Mutations in a minibinder against an Actinomycetota glyoxylase

The target was a glyoxylase of beta-lactamase superfamily II from Actinomycetota.

Target sequence (possibly a single domain): MTVHYSCLSVGPMDNNAYLLDDGAGHLGLIDAAAEPQRLLRWLAGRELDWVVTTHRHEDHIGALAQIVARTGARALCGAPDAGSIEGRTGVRCEPVWTGDHIGIGAAQLEVIGLVGHTPGSIALVAPGTPTTLFTGDSLFPGGLGKTAGPQQFASLFAGVTTTLFDRFPDDTVVAPGHGAATTLGAERPSLEQWRRRGW

Starting binder sequence: MTVAEVLERFSEVEEIDRRELGNATLYRLRLGSSPDRYVTLLSNSAGNIVFVQLSASAADGSDEELMARIYDAVRRYSDD

This is the structural model for those sequences.
């Protein structure tokens, strides 16, 4: 059973908000990043089951409080980022981490914790043909997300390779927190370059 | 549903760019007279659309409605 989704790029940093649906009326939003009135218009009055936040950076949470207040949706995020997100937005998030799943109707999104861009960055695995990985700012076309130093880069690189590239086939879609989509197949040849480059 | 089928069904859009990403193809379809207003579609190796994105500069409500119509068509006709 396929999870369907579309993407709206919002805010001055071109943040990707993803609206997921199961085809039977269950909706989920990934990253209520900016422009809450655009996001609400996109929802068109439909019931929103949850908002999941991929990580704690301010450009990914700018509309979170308003969306939750207006929709009553459950808020979820990676456990290590939950305190920061609550402190900045007033929204108490239900914590998730590696091994947890987020339901959308009869389908399940697997949660993968990816420490490095932030301590609580997560990716979400949506079933489909092909599978889609919502990677937040952990993986982009051309590289990994910014890290504070070599140890954080090594952590993120190891996580992305072992839990994403090694697990999923080349036709797997990568839906990042900013910019255009890619596939694991398009990016896989560059992994050794990224490792040597250190960023 | 394929990008060719979207172009046939939606006269409001025009392909302005495509880019190969391994076995997938990323397309940009212009929504108006400006290249800043576009929808991005990713097709898989079978030619089926698996990703629909509205650009940030397409902040007009009519652009958002068009993207929703394209997305609905892709979802409804995704039997291949």
């Amino acid at each position: 059973m396929t999870v369907h989704y579309s993407c709206l790029s919002v805010g001055p940093m071109d943040n990707n908000a993803y609206l997921l649906d199961d085809g039977a009326g269950h909706l989920g939003l990934i990253d209520a990043a900016a422009e809450p009135q655009r996001l609400l218009r996109w929802l068109a009055g439909r019931e929103l089951d949850w908002v999941v936040t991929t990580h704690r950076h301010e450009d990914h949470i700018g509309a979170l409080a308003q969306i939750v207040a207006r929709t009553g949706a459950r808020a979820l995020c990676g456990a290590p980022d939950a305190g920061s997100i609550e402190g900045r937005t007033g929204v108490r998030c239900e914590p998730v981490w590696t091994g947890d799943h987020i339901g959308i109707g009869a389908a399940q999104l697997e949660v993968i914790g990816l420490v490095g861009h932030t301590p609580g960055s997560i990716a979400l695995v949506a079933p489909g043909t092909p599978t889609t990985l919502f990677t937040g700012d952990s993986l982009f076309p051309g590289g990994l997300g910014k890290t504070a130093g070599p140890q954080q880069f090594a952590s993120l690189f190891a996580g992305v390779t072992t839990t994403l590239f090694d697990r999923f086939p080349d036709d797997t879609v990568v839906a990042p927190g900013h910019g255009a989509a890619t596939t694991l197949g398009a990016e896989r040849p560059s992994l050794e370059q990224w490792r040597r480059r250190g960023w | 549903m394929t990008v060719a089928e979207v172009l046939e069904r939606f006269s409001e859009v025009e392909e302005i760019d495509r880019r190969e990403l391994g076995n997938a193809t990323l397309y940009r379809l212009r929504l108006g007279s400006s290249p800043d207003r576009y929808v991005t579609l990713l097709s898989n190796s079978a030619g089926n659309i698996v990703f629909v994105q509205l650009s940030a500069s397409a902040a007009d409500g009519s652009d958002e409605e068009l993207m929703a119509r394209i997305y609905d068509a892709v979802r409804r006709y995704s039997d291949d």

All structures and binding effects were computed rather than measured, and may be mistaken.

Round 1. M67F replaced a methionine in binder helix 2 that lay against target W42. There was reason to expect much stronger binding, and the variant became the working design. F67 kept the W42 contact and also reached target S6, suggesting that a broad, rigid ring filled this site better than a flexible chain.

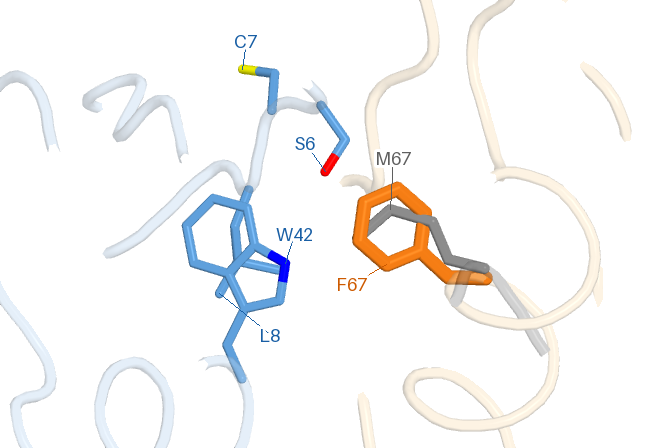
M67F, with the old side chain gray, the new one orange, and target S6, C7, L8 and W42 blue. These views use one predicted model apiece and draw its polar contacts as dashes; the description keeps to bonds found in a majority of the models.

Round 2. S55T+A56I+F67M reverted F67 and changed two loop residues: S55 grazed target S9 and R38, and A56 rested on S9. Predicted engagement faded sharply, and the mutations were dropped. T55 met target S9, but I56 had no steady partner and M67 lost target S6. Given round 1, the reversion probably contributed.

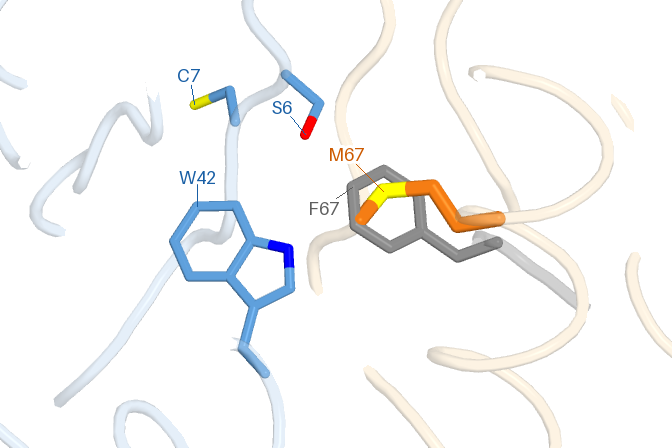
F67M beside target S6, C7 and W42.

Round 3. Q53H+E64Q+F67L altered F67, strand 4 residue Q53 (touching target C7, N16 and G179) and helix 2 residue E64 (salt-bridged to target R38 and R41). The change was predicted to destabilize binding and was not kept. H53 traded the G179 hydrogen bond for one to target S9, Q64 replaced the salt bridges with hydrogen bonds, and L67 scarcely reached target W42. Any of these could have mattered.

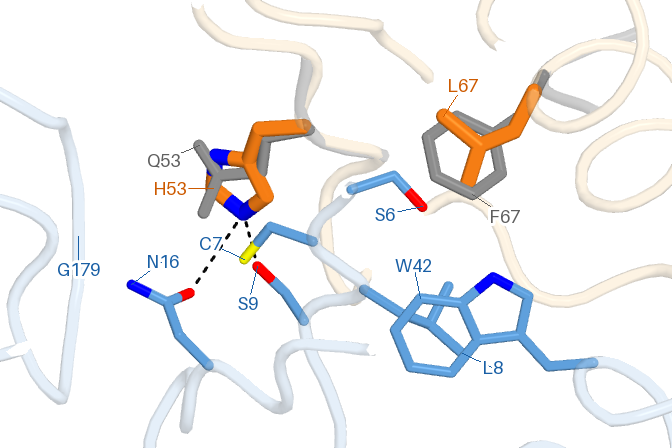
Q53H+F67L near target S6, S9, N16, W42 and G179.

Round 4. L54M changed a strand 4 leucine that paired its backbone with target C7 and S9 and leaned on L8. It likely made a far looser binder, so leucine stayed. M54 preserved those contacts, but binder F67 lost target W42 and binder D79 lost target H4, hinting at an indirect disturbance of helix 2.

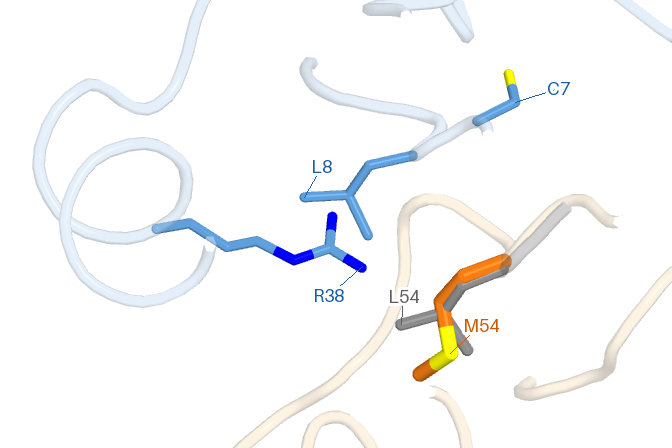
L54M with target C7, L8 and R38.

Round 5. A56W enlarged the loop alanine resting on target S9. The prediction was that binding went far down, and alanine was retained. W56 only brushed target R38, while binder V50, F51 and F67 each lost a packing contact. The indole was perhaps too bulky for the alanine's place.

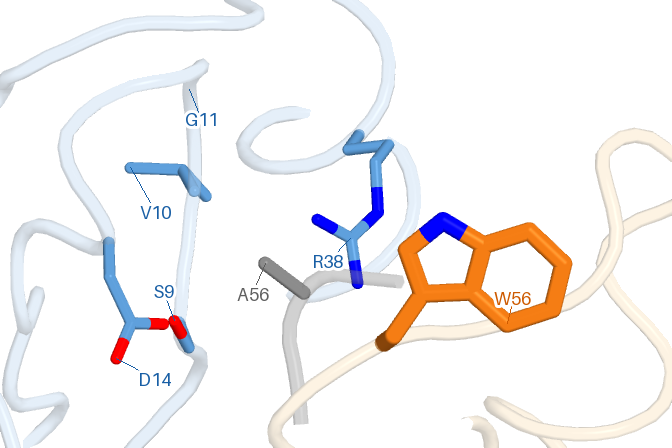
A56W near target S9, D14 and R38.

Round 6. Q53K+E64L replaced the glutamine touching target C7, N16 and G179 and the glutamate paired with target R38 and R41. Stronger binding was expected, and both mutations entered the working design. K53 kept the glutamine's contacts, adding target S9 and a salt bridge to D14. L64 settled against target L8, R41 and W42. Either the new charge pair or the exchange of salt bridges for hydrophobic packing could have helped.

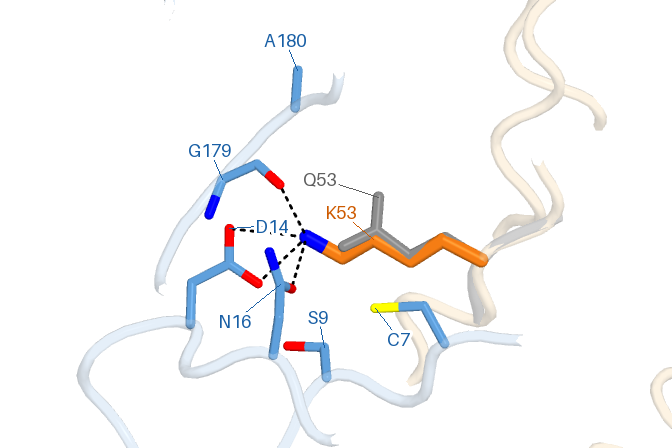
Q53K among target C7, S9, D14, N16 and G179.

Round 7. F67V+R75K+D79N changed helix 2, where F67 touched target S6, C7 and W42, and R75 and D79 met target H4. Engagement likely faded, and the set was discarded. K75 formed a salt bridge with target D21, but N79 lost the H4 hydrogen bond and V67 made no lasting contact. Valine was plausibly too short to replace the ring.

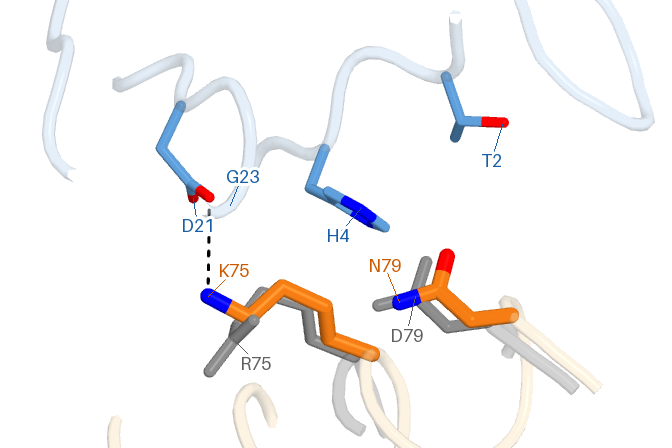
R75K+D79N near target H4 and D21.

Round 8. A24V+S57K+Y71Q changed A24 in strand 2 and loop residue S57, which skimmed target T183 and R38 respectively, and Y71 in helix 2. Y71 covered target Y5 and S6 and hydrogen-bonded to D21 and the Y5 backbone. The computed verdict was strong destabilization, and the working design stood. V24 gained packing on T183, K57 found no partner, and Q71 retained only S6. Losing the tyrosine's network was a plausible, though not isolated, cause.

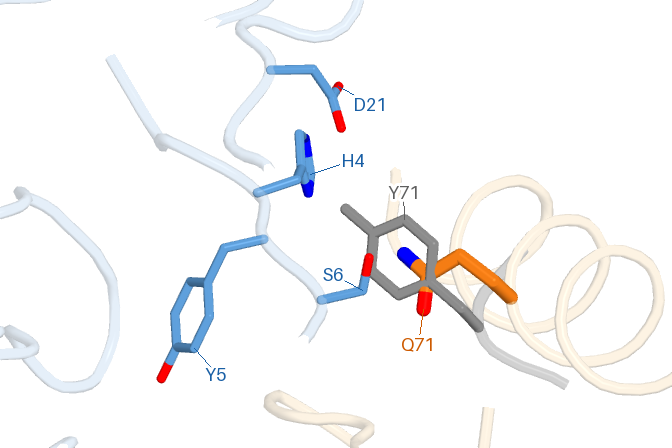
Y71Q with target H4, Y5, S6 and D21.

Round 9. K53Q+S62A removed the lysine paired with target D14 and a helix 2 serine outside the interface. The binder was likely neither tighter nor looser, and neither mutation was kept. Q53 lost the salt bridge but held target C7, N16 and G179, while the binder loop gained hydrogen bonds to target R38. This suggested that E64L supplied much of the gain in round 6.

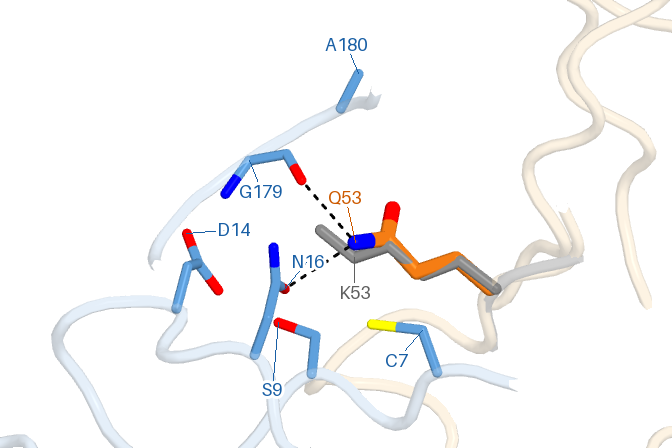
K53Q among target C7, D14, N16 and G179.

Round 10. L21Y+F51M+R75H changed L21 in strand 1, loosely beside the target's T182 loop; F51 in strand 4, against target Y5, C7, Y18, A175 and A181; and R75, against target H4. Modelled binding fell steeply, and the set was dropped. Y21 remained peripheral, M51 kept only Y5 and A181, and H75 hydrogen-bonded to H4. Binder Y71 also lost its bond to the target Y5 backbone, so the penalty may have had several sources.

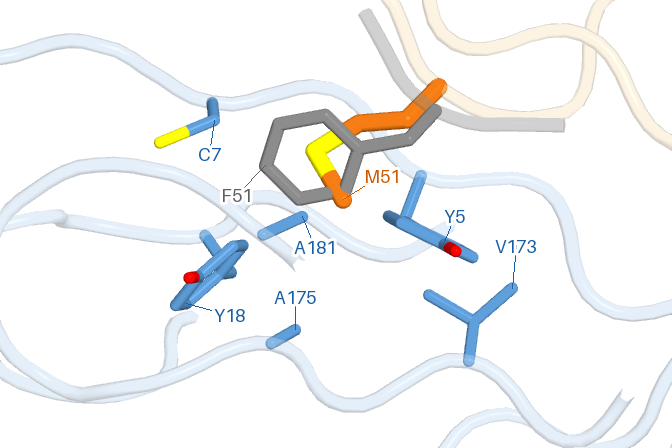
F51M near target Y5, C7, Y18, A175 and A181.

Round 11. L54V+L64A+Y71E replaced both leucines touching target L8 and the tyrosine bonded to target Y5 and D21. Much weaker binding was expected, and none was adopted. V54 lost the backbone pairing, A64 lost contact, and E71 held only target S6. Binder V52 also unpaired from target C7, and F67 lost packing. The smaller side chains apparently undermined both strand and helix.

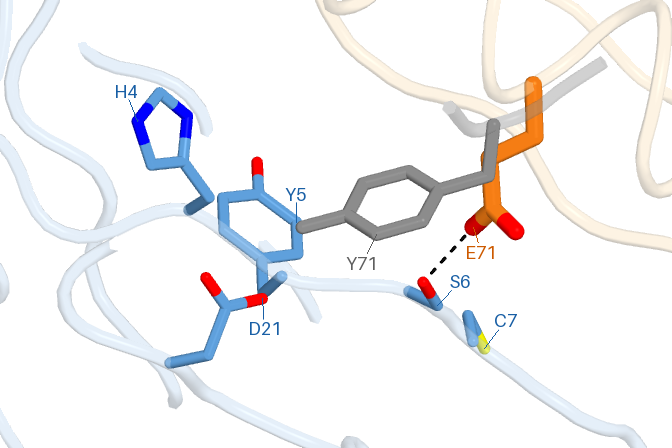
Y71E beside target H4, Y5, S6 and D21.

Round 12. D79N alone neutralized the helix 2 aspartate hydrogen-bonded to target H4. Engagement likely remained steady, and D79 stayed. N79 made no lasting contact, so that bond appeared dispensable, pointing to F67V or R75K as the liability in round 7.

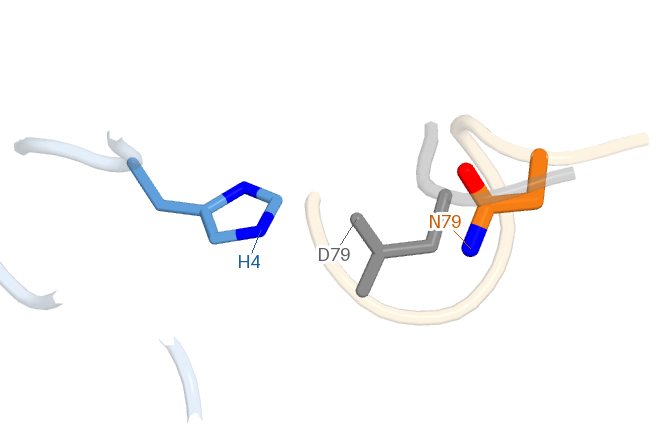
D79N beside target H4.

Round 13. R75Y replaced the arginine lying against target H4. The change was computed to destabilize binding and was set aside. Y75 still touched H4, but binder F67 lost target W42 and binder Y71 lost its bond to the target Y5 backbone. The stiff ring may have shifted helix 2.

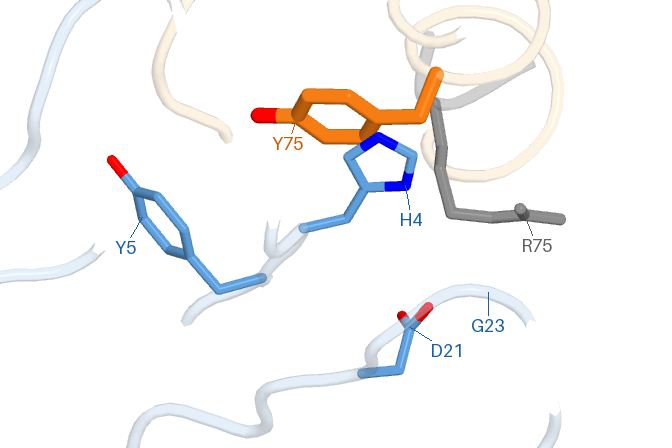
R75Y near target H4, Y5 and D21.

Round 14. F51E put a charge in place of the ring touching target Y5, C7, Y18, A175 and A181. It likely left the binder no tighter or looser, and F51 remained. E51 touched only Y5, now with a hydrogen bond. That bond, and new ones from the binder backbone to target T183 and R38, may have offset the lost packing. Removing the ring therefore seemed insufficient to explain round 10.

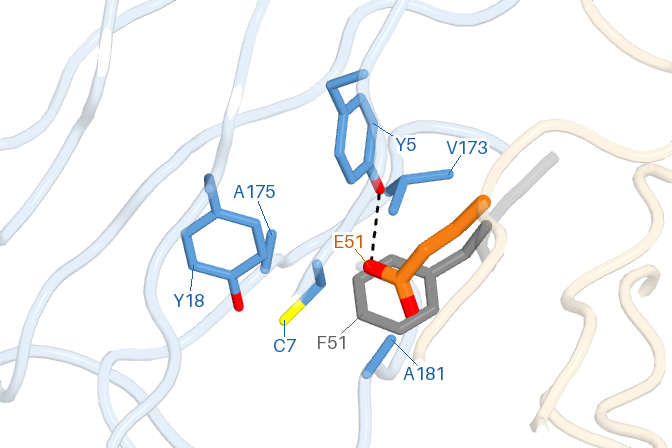
F51E among target Y5, C7, Y18, A175 and A181.

Round 15. L21A shortened the strand 1 leucine that grazed target A181, T182, T183 and A186. Predicted binding was flat, and the working design was unchanged. A21 still skimmed T183 and A186, consistent with the leucine having contributed little.

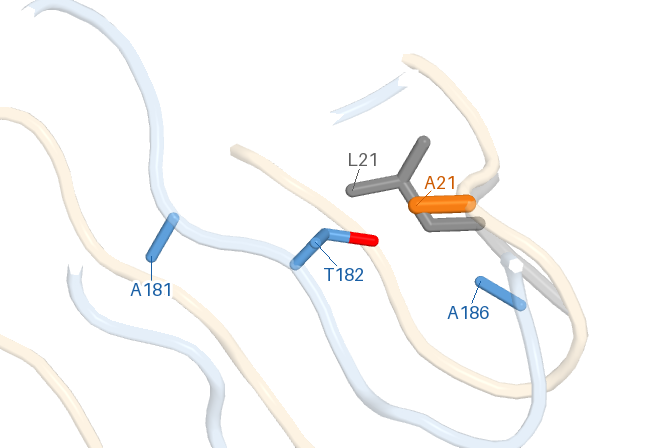
L21A near target A181, T182 and A186.

Round 16. L21V+F51E+A59D changed that same peripheral leucine, the ring against target Y5 and Y18, and a loop alanine with no steady contact. There was reason to expect stronger binding, and all three were adopted. V21 packed against target T182, E51 hydrogen-bonded to Y5, and D59 only brushed target R38, although binder S55, A58 and D60 now engaged that arginine. Since F51E alone was neutral, the gain probably involved the valine's packing, a more acidic loop suiting R38, or both.

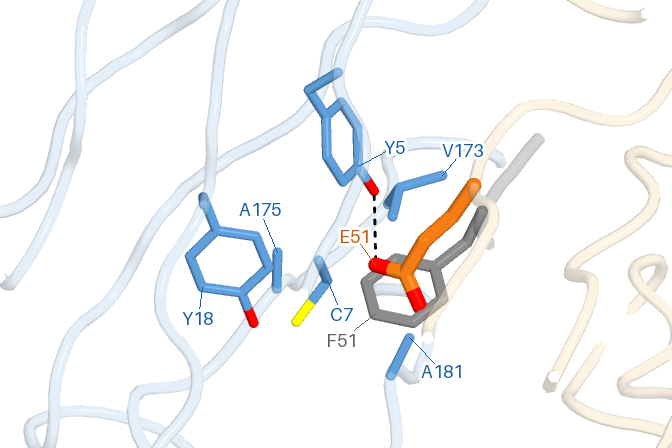
F51E with target Y5, C7, Y18 and A181.

The best design was that of round 16, which carried L21V+F51E+Q53K+A59D+E64L+M67F and was predicted to bind far better than the starting binder.

Final sequence: MTVAEVLERFSEVEEIDRREVGNATLYRLRLGSSPDRYVTLLSNSAGNIVEVKLSASADDGSDLELFARIYDAVRRYSDD

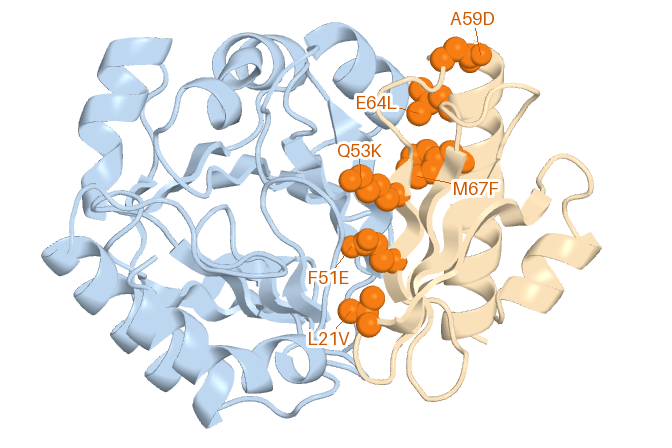
The final complex, with the target pale blue, the binder pale orange and the mutated side chains as orange spheres.

The predictions favored a binder that paired the backbone of V52 and L54 with the target strand at C7 and S9, and laid helix 2 alongside. Four binder side chains appeared to carry this arrangement: leucine at 54 against target L8, leucine at 64 against R41 and W42, phenylalanine at 67 against S6 and W42, and tyrosine at 71 bonding to Y5 and D21. Only positions 54 and 67 among these were tested by single mutations.

Elsewhere on the binder, lysine or glutamine at 53 reached target N16 and G179, and position 51 accepted phenylalanine or glutamate. Valine at 21 and an acidic loop near target R38 were favored in combination with E51. The predictions argued against methionine at 54, tryptophan at 56, tyrosine at 75, and variants that gave up the ring at 67 or 71.